This site on a bacterial mRNA interferase poses a mixed chemical problem. A binder has to cover exposed leucine, proline and valine side chains, satisfy the polar backbone of a loop, and fit against a helix that carries a glutamate and an arginine one turn apart. The binder here was a nanobody (VHH), and each variant was compared with the running best. All structures and binding outcomes came from prediction, and none was measured.

Target sequence: MRRGDVVLANLDPTIGVEIKKTRPVIVLSNDSINQLSQLVVVVPLTKNVAHLSPSHALIPKGIARLSFASKVVTEQIKAVDKRRLVKRLGSLPPGLLAEVERALKNTLAFP

Starting nanobody: QLQLVESGGGLVQPGGSLRLSCEASGSTFSNLYLAWYRQAPGKQRELVAWISNRGTTVYADSVKGRFTISRDNAKNTVYLQMNSLRPEDTAIYYCAAFDGKRRIAEDHWGKGTPVTVSS

Computed backbone of the complex, before any changes:
Amino acid sequence: MRRGDVVLANLDPTIGVEIKKTRPVIVLSNDSINQLSQLVVVVPLTKNVAHLSPSHALIPKGIARLSFASKVVTEQIKAVDKRRLVKRLGSLPPGLLAEVERALKNTLAFP
Amino acid sequence: QLQLVESGGGLVQPGGSLRLSCEASGSTFSNLYLAWYRQAPGKQRELVAWISNRGTTVYADSVKGRFTISRDNAKNTVYLQMNSLRPEDTAIYYCAAFDGKRRIAEDHWGKGTPVTVSS
């Protein structure tokens, strides 16, 4: 499992408006964390692509075997136990990973 | 409302080149995410190339180094320059766009333009 991988993950249980169910996530933790920790840091995808903001990135249908164009919701970045990870779907090409990083910088107010 | 019209397909010999065009109307073009997909007979429609509203490009591995996606916001047009064409590039090529307004991620599609690569 590497940074930029798209992985199916069980996100339940959740509360409120947290993205829930089993759905694709992008692994964003560095590869030292991915190898050594029981946790990884991920951002979820949703097929609800309405209301794109600077905190979001768009992934086209077909990347990483995604069946739908998907919105990356970086404000819902979270650490998850690796046992939540069900199946690797593929990985983002570097250009799309850079788009996700740009969106995350916006969410976290980094320059 | 958003409409996409493809053109530029045709018959070409292996090693040849074509440039596909897709003109968009009914939305602010500079905000669109644009893509080319293709569908060969008996196969699923697959992503060929994608360009974000920021200009970031992505290519299928099978076309890297041979195809170039570009956009001209002044002409509301996205292009696919296809060089070094091979018989396996034979397909109907579809323009697709996302405008970010739909709740369900359904692409806006053109009608397609056929490309045949044969000797």

Numbering is sequential along each chain and follows no antibody scheme. Residues belong to the nanobody unless marked as the target's. At the start, CDR2 lay against the target helix bearing G95, L96, E99 and R102, while CDR3 followed the target loop around V49, A50 and H51.

## Round 1: G100→S

G100, in CDR3, shared a backbone hydrogen bond with target H51. With G100→S, predicted binding was essentially unchanged, and glycine stayed. The serine rested against target L52 instead. Elsewhere, R103 met target H51 and A105 met target A50, but S52 lost its hydrogen bond to target E99, so gains and losses may have cancelled.

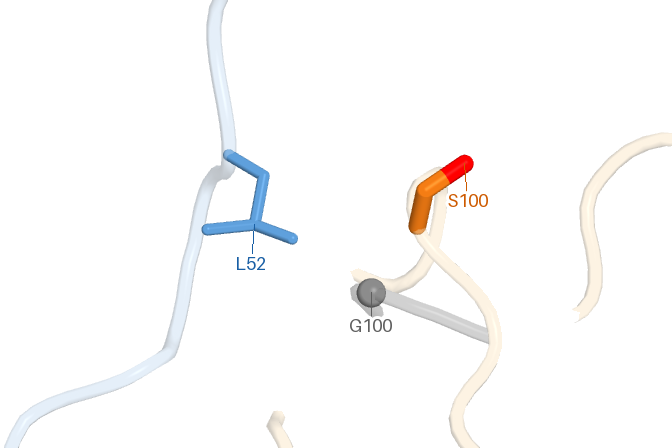
G100→S beside target L52, with the old binder laid onto the new pose, the old side chain in gray, the new one in orange and the target in blue. Only one of the repeated predictions is pictured each time, with dashes for its possible hydrogen bonds; the description keeps to bonds found in a majority of the models.

## Round 2: R102→K + A105→G

In CDR3, the backbone of R102 bonded to that of target A50, and A105 sat against target V49 and A69. The double replacement was predicted to bind about as well and was not kept. K102 had no stable partner and G105 only grazed target V49, suggesting that the original contacts contributed little.

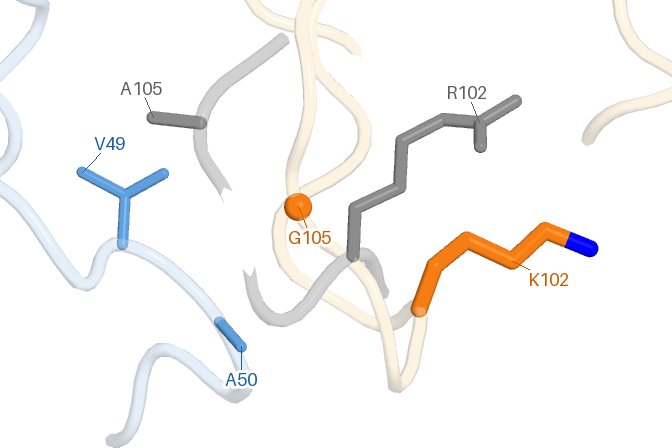
R102→K + A105→G near target V49 and A50, with the old binder laid onto the new pose.

## Round 3: T56→R

T56, in CDR2, nestled against target G95 and E99 and hydrogen-bonded to that glutamate. T56→R was predicted to bind far worse and was dropped. The variant could not be placed reliably on the target. Although arginine can pair with glutamate, this close approach to the helix probably left too little room for it.

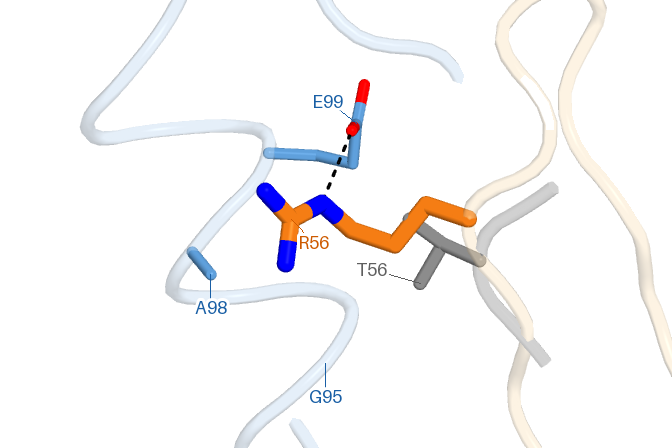
T56→R with target G95, A98 and E99.

## Round 4: W50→F

W50, in CDR2, covered target P60 and L96. W50→F was predicted to boost binding and became the running best. Phenylalanine touched the same two residues, so the contacts alone did not explain the gain. Its smaller aromatic ring may have fitted this hydrophobic patch more comfortably.

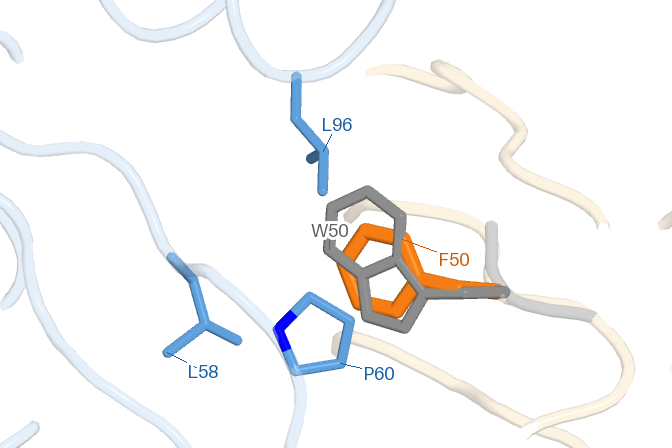
W50→F with target L58, P60 and L96.

## Round 5: G100→Y + K101→S

G100 now made backbone hydrogen bonds with target H51 and L52, while K101 only brushed target H51. Predicted binding was sharply reduced, and the pair was discarded. Y100 kept the bond to target H51 but met target L52 through packing instead, and S101 had no lasting contact. The loop may have needed glycine's flexibility, though the two effects could not be separated.

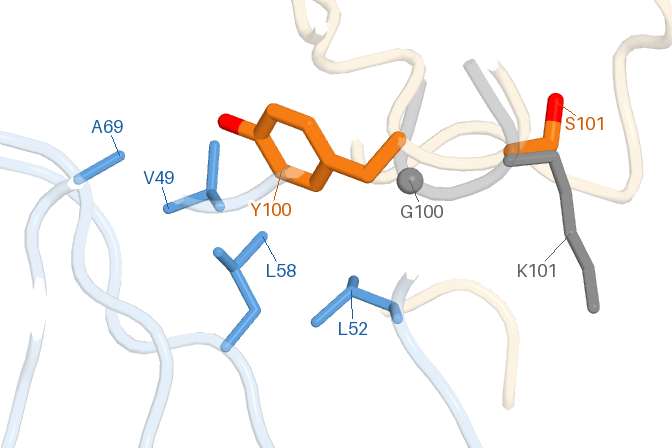
G100→Y + K101→S with target V49, L52, L58 and A69.

## Round 6: F98→V

F98, in CDR3, leaned on target L58 and A69. The F98→V variant was predicted to bind better and took over as the running best. Valine kept the contact with target L58 and exchanged target A69 for V49. Its branched shape plausibly suited the nonpolar surface between those side chains.

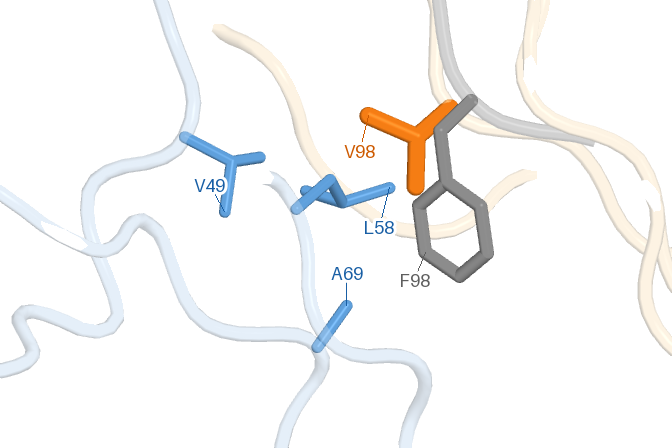
F98→V with target V49, L58 and A69.

## Round 7: K101→M

K101 made only glancing contact with target H51 and L52. K101→M left predicted binding about the same, so lysine remained. Methionine merely skimmed target L52, consistent with a peripheral position where charge mattered little.

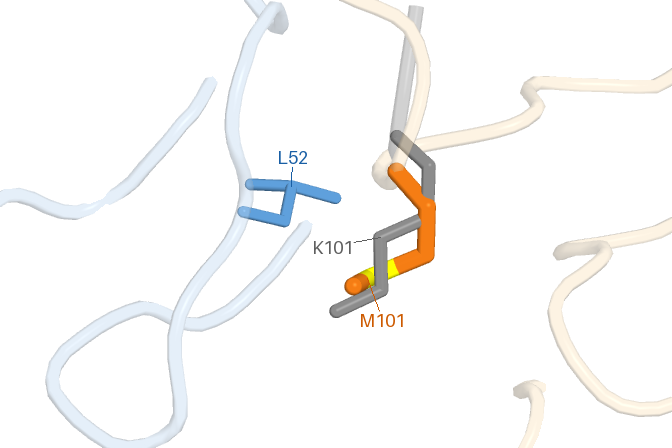
K101→M near target L52.

## Round 8: R102→S + A105→G

By now R102 scarcely reached target A50 and H51, while A105 lay against target V49 and A50. Together the replacements improved predicted binding, and both were carried forward. S102 formed a backbone hydrogen bond with target H51, and G105 lightly touched target K47, V49 and A50. Smaller residues may have let the two backbones settle together. Round 2 also included G105, which hinted at a role for serine, but the rest of the design had changed, so neither replacement could take sole credit.

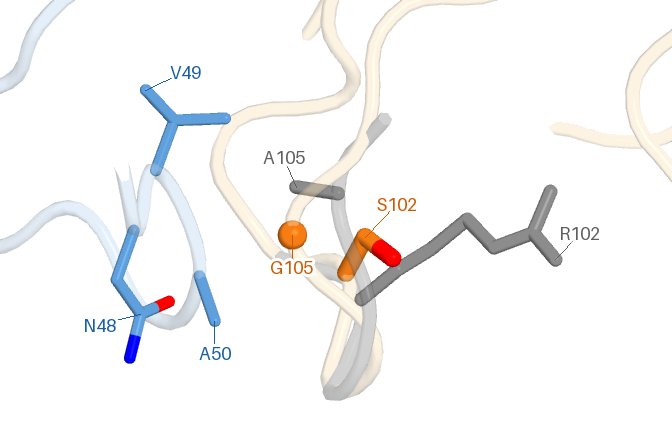
R102→S + A105→G with target N48, V49 and A50.

## Round 9: S52→R

S52, in CDR2, hydrogen-bonded to target E99. S52→R was predicted to diminish binding greatly and was rejected. Arginine formed a salt bridge with target E99 but also approached the positive target R102. Meanwhile, R54 lost contact with that arginine, and T56 with target G95. Repulsion and crowding along the helix probably outweighed the new ion pair.

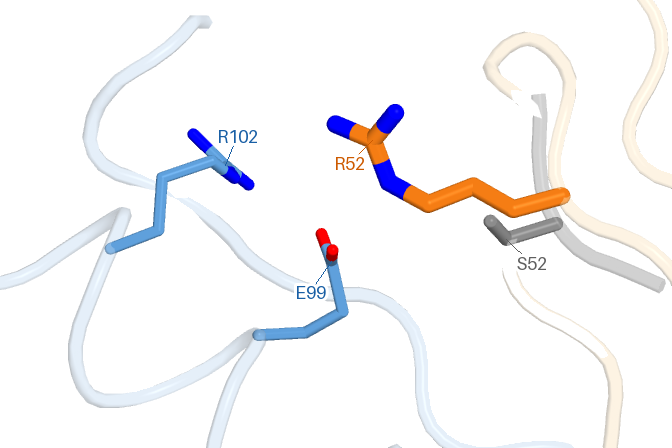
S52→R with target E99 and R102.

## Round 10: G105→Y

G105 lay just within reach of target K47, V49 and A50. With G105→Y the nanobody was predicted to bind worse, so glycine was retained. Tyrosine packed against target K47, N48 and V49, and this added contact did not explain the loss. A bulky residue may have strained the CDR3 conformation.

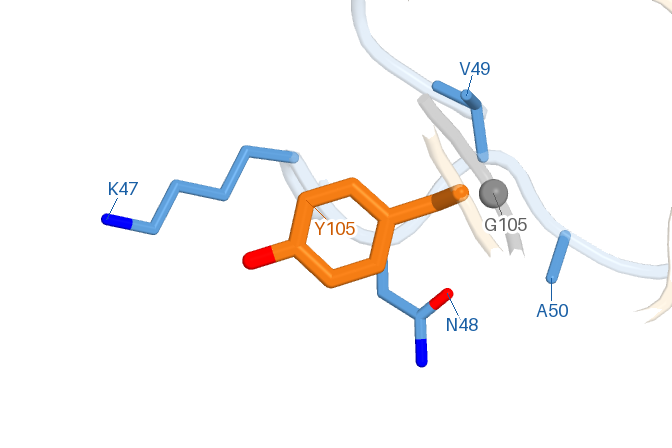
G105→Y with target K47, N48, V49 and A50.

## Round 11: T56→Q + S102→I

T56 still touched target G95 and hydrogen-bonded to target E99, and S102 held its backbone bond with target H51. This combination was predicted to bind much worse and was set aside. Q56 retained only packing on target E99, and S52 also lost its bond to that residue. I102 hardly touched target A50 and H51, although R103 gained a backbone bond to the latter. Losing both bonds to the glutamate was a plausible cause, but either replacement could have contributed.

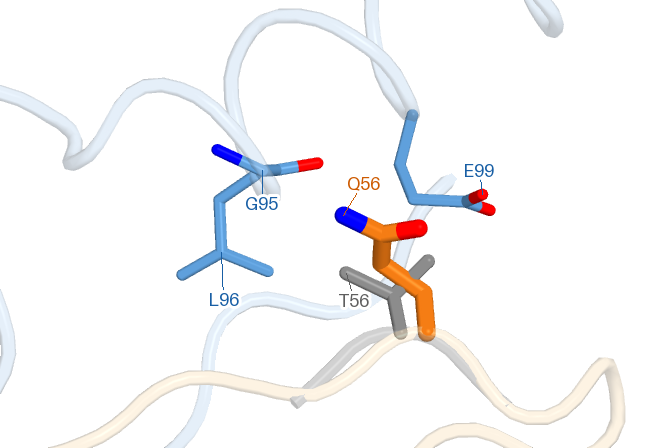
T56→Q with target G95, L96 and E99.

## Round 12: V58→L + G100→N

V58, in CDR2, rested on target P93 and L96, and G100 shared a backbone bond with target L52. Predicted binding was greatly reduced, and neither replacement was kept. The new leucine additionally reached target I63, and framework L47 gained target P60. N100 packed against target L52 while its backbone bond moved to target H51. The resemblance to round 5 suggested that position 100 tolerated larger side chains poorly, though the leucine could not be ruled out.

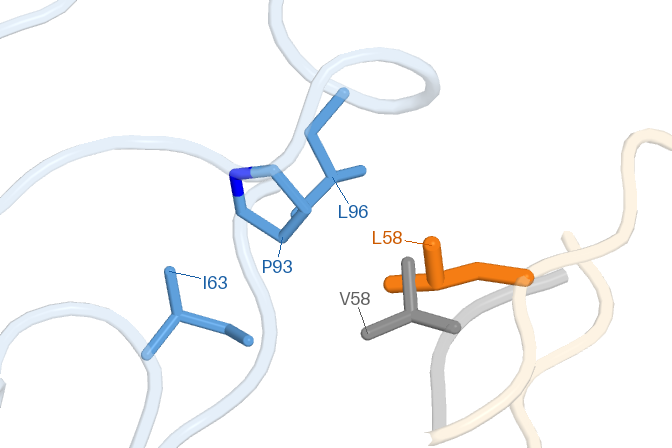
V58→L with target I63, P93 and L96.

## Round 13: R103→L

R103, in CDR3, lay against target H51. R103→L made no appreciable difference to predicted binding and was not adopted. Leucine made the same contact, which suggested that the positive charge was dispensable.

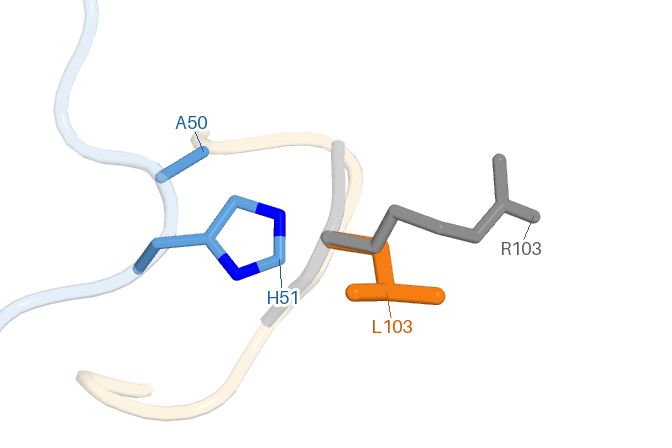
R103→L with target A50 and H51.

## Round 14: V98→W

V98 contacted target V49 and L58. After V98→W, predicted binding was roughly unchanged, and valine stayed. Tryptophan touched target L58 and A69, as phenylalanine once had. Since so large a ring matched valine, neither size nor these contacts accounted for the gain in round 6.

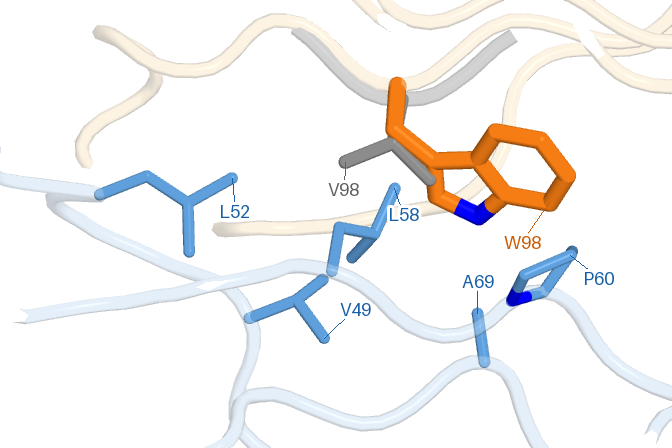
V98→W with target V49, L52, L58, P60 and A69.

## Round 15: F50→I

F50 now spanned target L58, P60 and L96. F50→I was predicted to diminish binding severely, so phenylalanine remained. No dependable binding pose emerged. Read alongside round 4, this suggested that the patch needed a flat aromatic face that a branched aliphatic side chain could not supply.

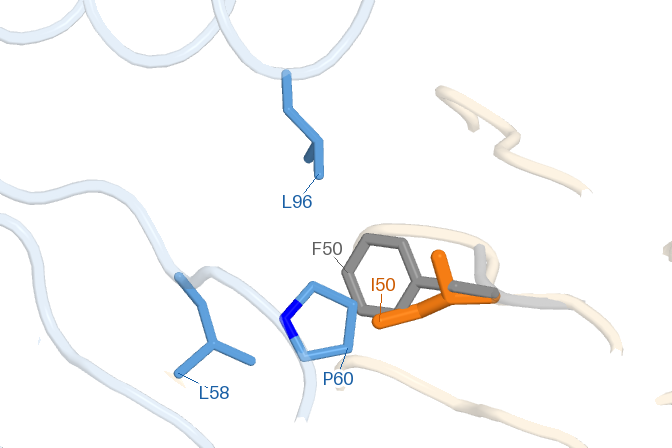
F50→I with target L58, P60 and L96, the variant laid onto the earlier design's pose.

## Round 16: Y33→F

Y33, in CDR1, covered target L52 and L58. Y33→F was predicted to bind about equally well, leaving the running best in place. Phenylalanine covered both leucines too, so the ring apparently mattered more than the hydroxyl.

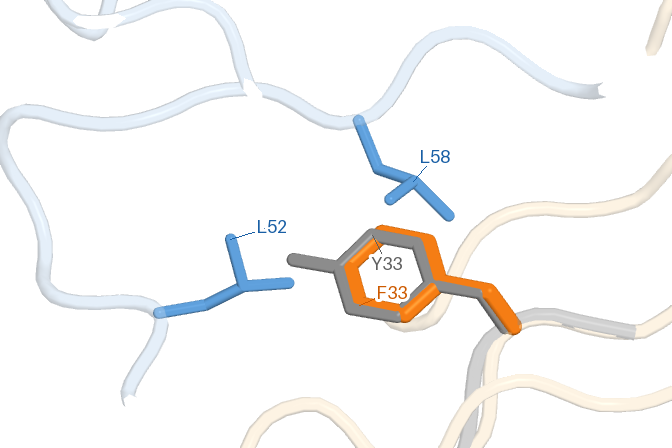
Y33→F with target L52 and L58.

## The resulting design

The overall best carried W50→F + F98→V + R102→S + A105→G. It was predicted to bind far better than the start, and its interface was modelled with confidence.

Final nanobody: QLQLVESGGGLVQPGGSLRLSCEASGSTFSNLYLAWYRQAPGKQRELVAFISNRGTTVYADSVKGRFTISRDNAKNTVYLQMNSLRPEDTAIYYCAAVDGKSRIGEDHWGKGTPVTVSS

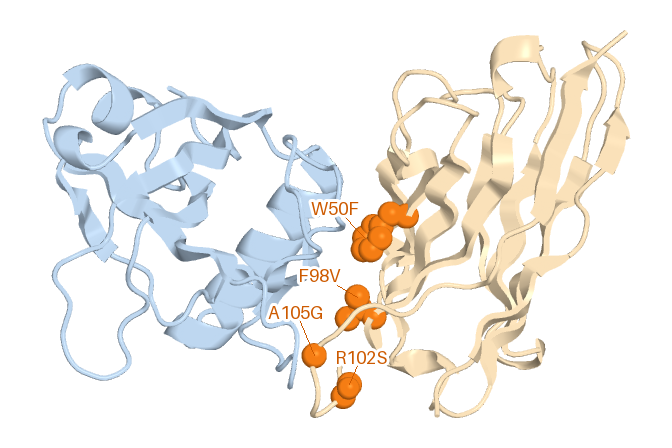
The whole final complex, with the target in pale blue, the binder in pale orange and the side chains that differ from the start as orange spheres.

## What this target wants

The predictions favored a hydrophobic center around target L58, P60 and L96. Phenylalanine did best at binder position 50, valine or tryptophan served at 98, and tyrosine or phenylalanine at 33. V58 and framework L47 extended the nonpolar surface, and framework Y37 hydrogen-bonded to the backbone of target K61, though none of these three was varied alone.

At the helix, the predictions favored short hydroxyl side chains, S52 and T56, both bonded to target E99. In CDR3 they favored small residues: G100 and S102 paired with the backbone of target L52 and H51, with glycine at 105. Positions 101 and 103 each tolerated a nonpolar replacement.

The predictions argued against arginine at 52 or 56, isoleucine at 50 and tyrosine at 105. Less directly, they argued against residues larger than serine at 100. An added salt bridge or extra packing was no guarantee of better predicted binding.